Researcher: The target is a DNA-binding domain-containing protein from Moabitevirus.

Target sequence: MNSFAGKLAIEGSFLADELELSVREQDHHFEEYRRHNADVNVLAKRQREIMHLHGIAECLDRGVLAEEIAYYLDAPVSEIEEKIEKIKSFK

Starting binder: MSNLSEEERKIIKRFRKDLMSKMEDIASDDKLSPEETKEKLFKLLNDHYKKIKSYPEFNDILRGILIYAGGYAYEYLMEVLEKEKKQ

Modeller: All structures and binding outcomes here are computed predictions, not laboratory measurements.

Researcher: What do M1S, S2V and M78F do? Binder M1 rests on target R62 and V64, S2 has no steady partner, and M78, in helix 3, meets target F30, V40 and A44.

Modeller: Predicted affinity falls sharply. The binder shifts, bringing F78 against target A44, K45 and R48. Its first two residues gain hydrogen bonds, but helix 1 loses contacts with target E68, Y71 and Y72, which may outweigh them.

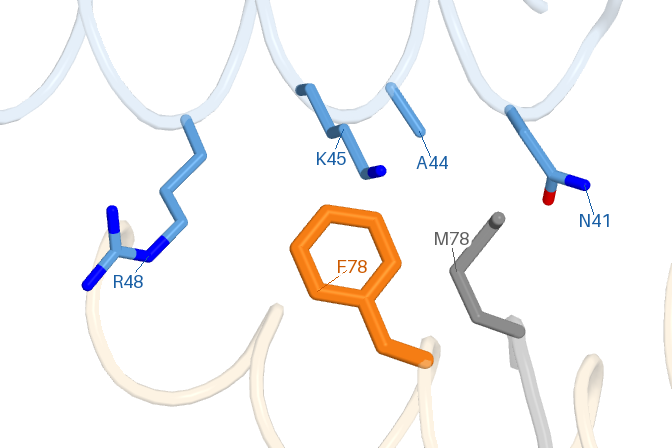
M78F by target A44, K45 and R48, with old side chains gray, new ones orange and target residues blue. Throughout, dashed lines are the polar contacts of just the one model drawn; a bond that most other predictions lack is treated as absent in the text.

Researcher: And R16L with G64Q? Binder R16 salt-bridges target D74 and hydrogen-bonds to L73's backbone; binder G64 grazes target G55, E58 and C59.

Modeller: This variant is far less likely to bind, by the model, and has no reliable placement. Leucine cannot make arginine's polar contacts and glutamine may crowd the target, but either could be responsible.

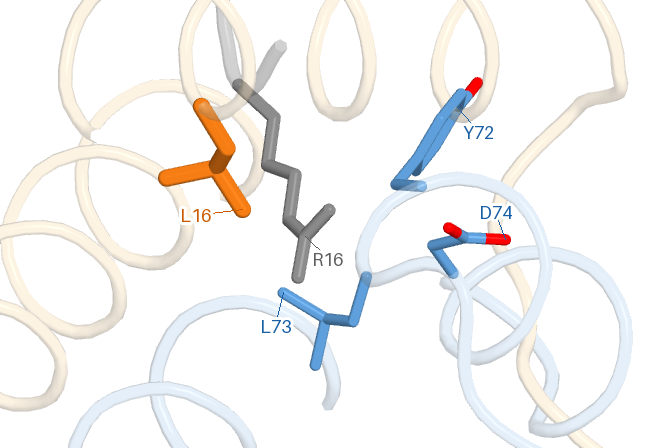
R16L near target Y72, L73 and D74.

Researcher: What about G71D and Y72H in helix 3? Binder G71 skims target R48, M51 and H52, and binder Y72 lies against R48 and H52.

Modeller: The calculation strongly disfavors them and finds no convincing pose. Possibly aspartate forces bulk and charge into a space suited to glycine.

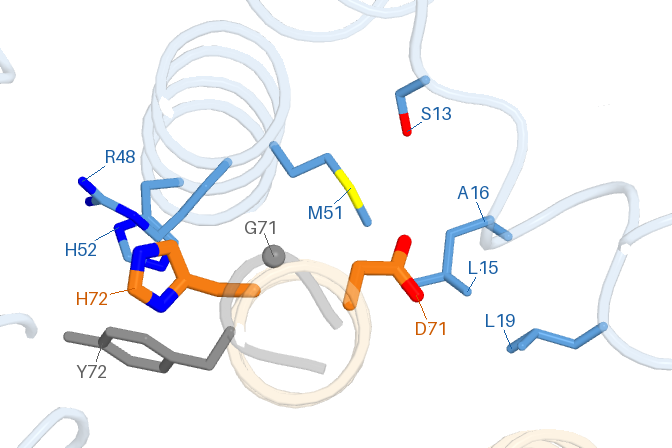
G71D and Y72H near target R48, M51 and H52.

Researcher: Take L66F and Y74K. Binder L66 brushes target L15, while Y74 covers target F30, Q47 and M51.

Modeller: That is a poorer predicted binder. K74 keeps target Q47 and hydrogen-bonds to S22, while F66 hardly reaches the target. Losing the ring's nonpolar contacts may be the cost.

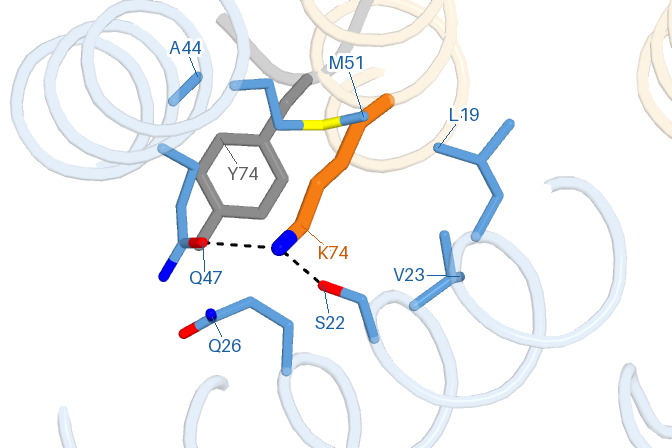
Y74K among target S22, Q47 and M51.

Researcher: How do I65L and K85I fare? Binder I65 lightly touches target Y72 and L73; K85 sits against the similarly charged target R34.

Modeller: Predicted affinity hardly moves, so the starting design stays. L65 nestles among target C59, I69, Y72 and L73, and I85 meets target N37. The pose shifts and helix 1 loses target E68 and Y71, perhaps cancelling the gains.

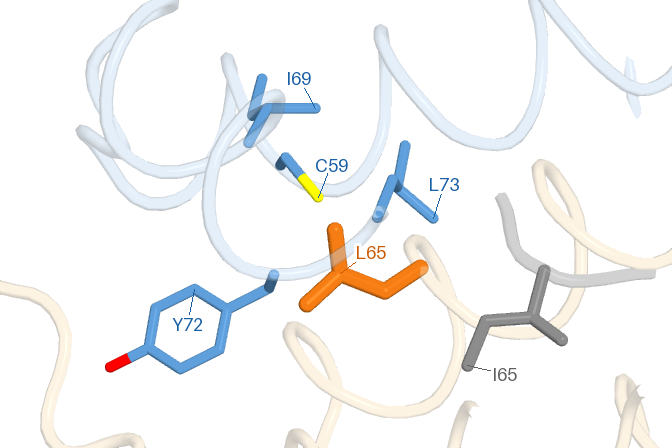
I65L among target C59, I69, Y72 and L73.

Researcher: Consider Y72W and E75A. Binder Y72 contacts target R48 and H52, and E75 salt-bridges that arginine.

Modeller: The calculation disfavors this pair. W72 makes only glancing contact, and A75 touches target A44 and R48 without pairing charges. Looser engagement of R48 is a plausible cause.

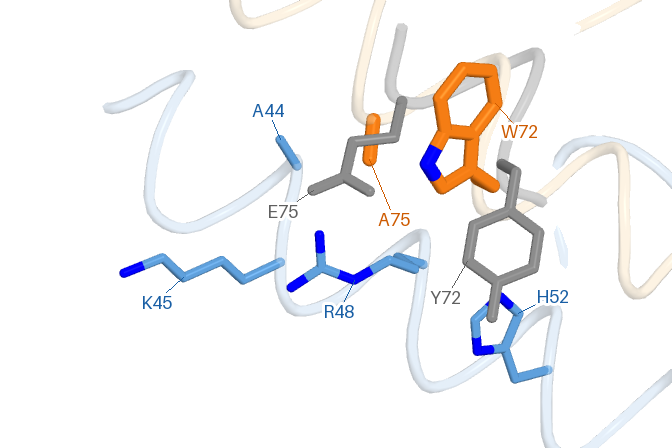
Y72W and E75A by target A44, R48 and H52.

Researcher: What of M1Q, R16S and D60E? Binder M1 lies on target R62 and V64, R16 holds target L73 and D74, and D60 pairs with target R62 near the acidic E58.

Modeller: Predicted affinity rises, and this becomes the current lead. Q1 skims target G63 and L65, S16 hydrogen-bonds to target Y72's backbone, and E60 rests on R62. Relieving repulsion from E58 may help, but two salt bridges disappear, so the contacts leave the gain partly unexplained.

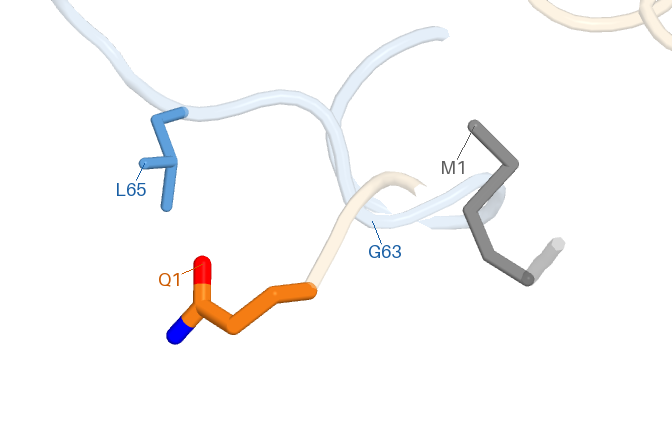
M1Q near target G63 and L65.

Researcher: On that background, what about A69W and Y72E? Binder A69 has no steady contact, and binder Y72 leans on target R48 and H52.

Modeller: The variant is more likely to bind, by the model, and takes over as the current lead. W69 reaches target L73, while E72 salt-bridges target R48 and hydrogen-bonds to H52. Added nonpolar contact and complementary charge could both contribute; neither is tested alone.

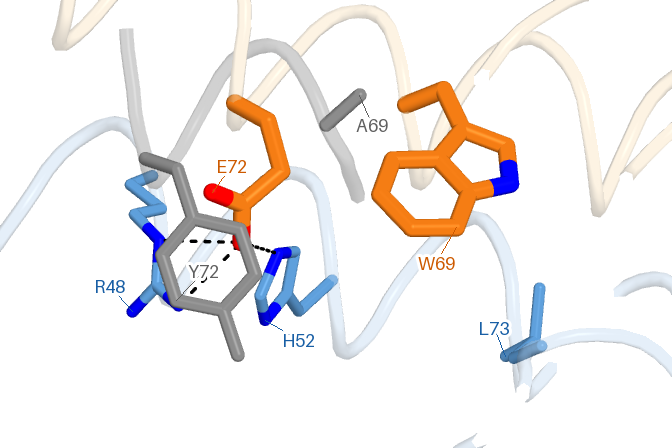
A69W and Y72E by target R48, H52 and L73.

Researcher: Now E60G and L66H. Binder E60 rests on target R62, and L66 has no lasting target contact.

Modeller: Predicted affinity drops steeply, with no trustworthy pose. Glycine could loosen helix 3, or histidine could disturb the binder's own packing, but both are guesses.

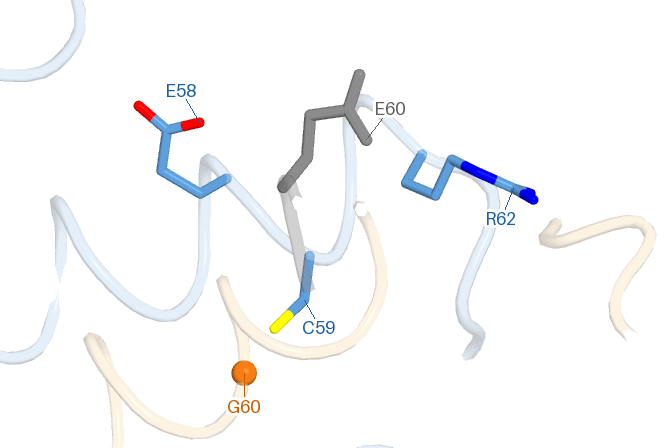
E60G near target E58, C59 and R62.

Researcher: And S2V with M78F? Binder S2 now hydrogen-bonds to target R62 and G63 and touches V64; M78 meets target Q26 and A44.

Modeller: The model rates it less likely to bind. V2 loses the R62 hydrogen bond, and F78 settles among target F30, Y33, R34, V40 and A44. The larger ring may drive the accompanying shift, in which binder Y74 leaves target Q47.

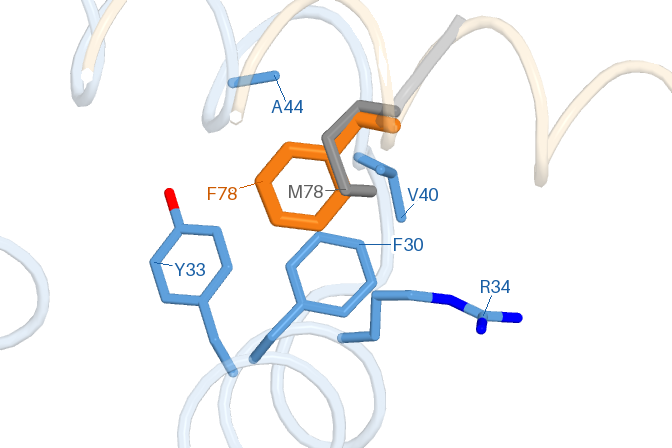
M78F among target F30, Y33, V40 and A44.

Researcher: Suppose E60G comes with G70A. Binder E60 contacts target R62, and G70 just reaches target M51.

Modeller: It is a poorer predicted binder. Both new residues only graze the target, and binder S2 loses the target's R62 to V64 stretch as the pose shifts. Even a methyl group at position 70 may be awkward.

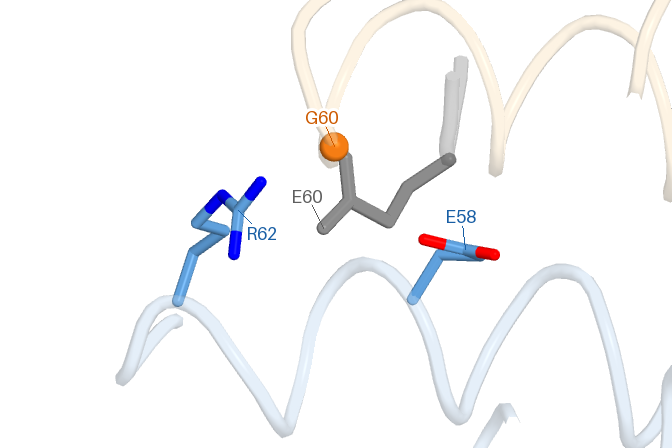
E60G by target E58 and R62.

Researcher: What about S2V, K31S and G70A? Binder S2 holds that same stretch, loop residue K31 has no steady partner, and G70 skims target M51.

Modeller: The calculation disfavors them heavily. V2 moves to hydrogen-bond with target Y72, S31 remains unengaged, and A70 still skims M51. Helix 1 loses contacts with target E68 and Y72, a likely cost of the changed pose.

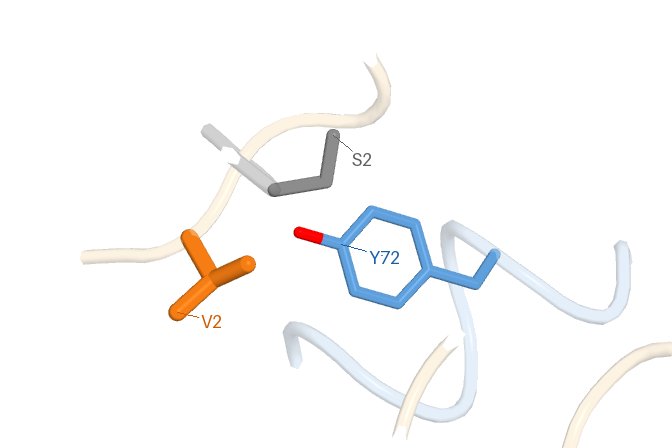
S2V beside target Y72.

Researcher: How about E75Q and K85R? Binder E75 salt-bridges target R48, and K85 now pairs with target D27 and E31.

Modeller: Predicted binding is about level, and the current lead stays. In a shifted pose, Q75 still lies on R48, while R85 has no steady contact. Those salt bridges seem dispensable, perhaps because binder E72 also pairs with R48.

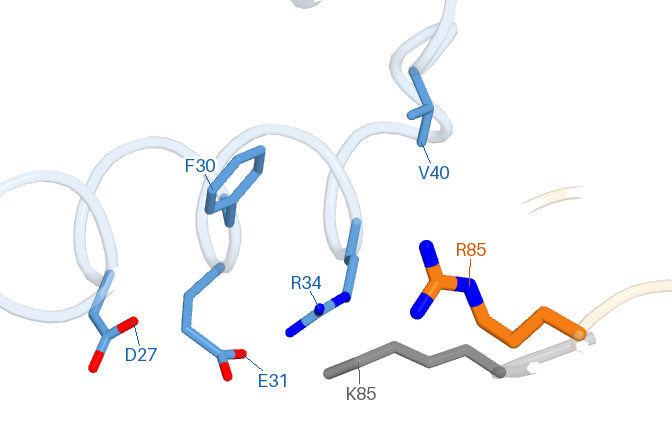
K85R near target D27, F30 and E31.

Researcher: Take I12M and K13F in helix 1. Both original residues touch target Y72, and K13 also hydrogen-bonds to target Y71's backbone.

Modeller: This is a much poorer predicted binder. Neither replacement keeps a steady contact, and the displaced binder also loses its S2 contacts. Helix 1's hold on those tyrosines probably helps set the orientation.

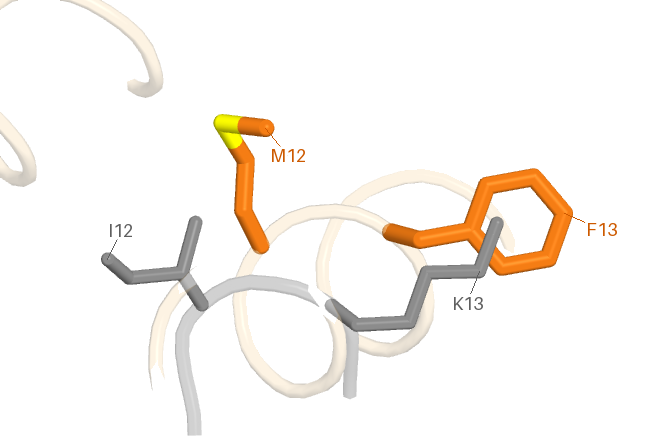
Close-up of I12M and K13F.

Researcher: And S2V, E60G and E75Y? Binder S2 contacts target R62, G63 and V64, E60 touches R62, and E75 meets target A44 and R48.

Modeller: The calculation shows no clear preference, so the current lead remains. V2 keeps G63 and V64, G60 grazes R62, and Y75 hydrogen-bonds to target N41 while covering A44, K45 and R48. Tyrosine may offset losses, or S2V and E60G may cost little themselves.

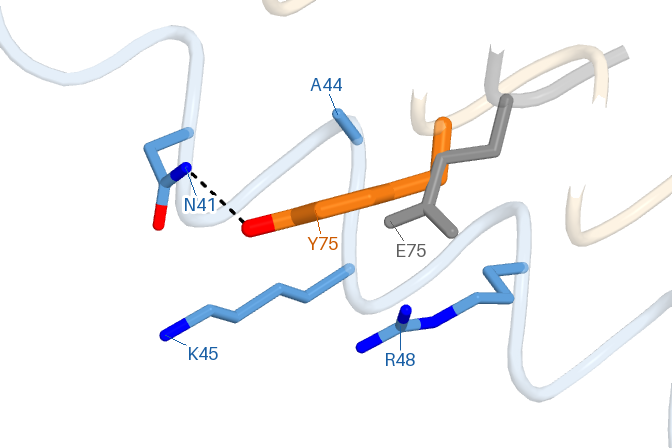
E75Y by target N41, A44, K45 and R48.

Researcher: What happens with Y49L, G71W and M78W? Binder Y49, in helix 2, brushes target A9, G71 skims target R48 and M51, and M78 meets target Q26 and A44.

Modeller: Predicted affinity falls a long way. L49 has no steady contact, W71 presses on target L19, Q47, R48 and M51, and W78 meets target V40 and A44. The bulky rings may lever helix 3 out of position, as binder Y74 loses target Q47.

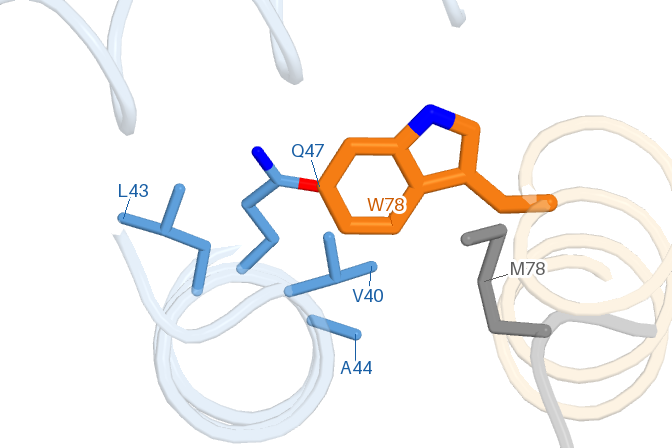
M78W near target V40, A44 and Q47.

Researcher: What about I67E and Y68F? Binder I67 lies on target M51, H54 and G55, and Y68 on target H52, I56 and L73.

Modeller: The model makes binding far less likely. E67 loses M51, F68 trades I56 for G55, and the pose shifts, breaking hydrogen bonds to target R62. A charge on this largely nonpolar patch is the likelier culprit, though the missing hydroxyl could matter.

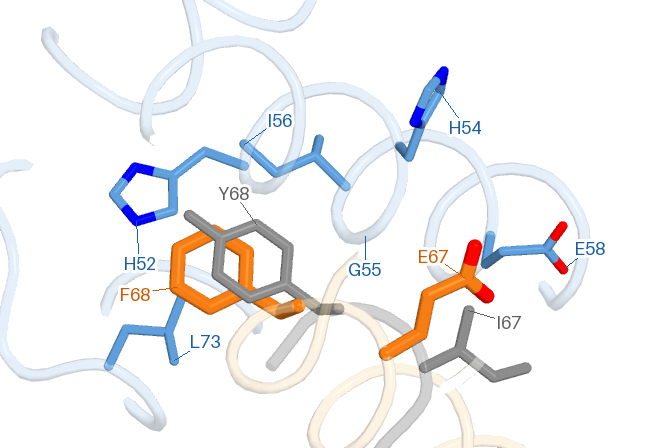
I67E and Y68F by target H52, H54, G55 and L73.

Researcher: Which design is best overall?

Modeller: The one carrying M1Q, R16S, D60E, A69W and Y72E. It is a far better predicted binder than the start, with a confidently modelled interface.

Final sequence: QSNLSEEERKIIKRFSKDLMSKMEDIASDDKLSPEETKEKLFKLLNDHYKKIKSYPEFNEILRGILIYWGGEAYEYLMEVLEKEKKQ

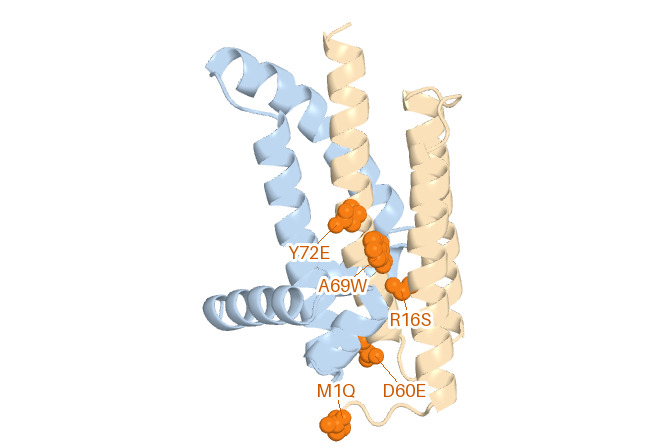
The final complex, with the target pale blue, the binder pale orange and changed side chains as orange spheres.

Researcher: What does this target want from a binder?

Modeller: With substitutions always grouped, individual roles are inferred. The predictions favor a helix 3 with nonpolar or aromatic side chains at 65, 67, 68 and 69, covering target M51, G55, I56, Y72 and L73. They favor glutamate at binder 72, facing target R48 and H52, with tyrosine at 74 and methionine at 78 near target A44. Binder 75 seems to accept glutamate, glutamine or tyrosine.

Elsewhere, they favor binder R9 pairing with target E68, I12, K13 and S16 holding target Y71 and Y72, and S2 and E60 by target R62. Variants that enlarge the glycines at binder 64, 70 or 71, put a ring at 78 or a charge at 67, or replace I12 and K13 are all disfavored by the calculation, even when they add contacts.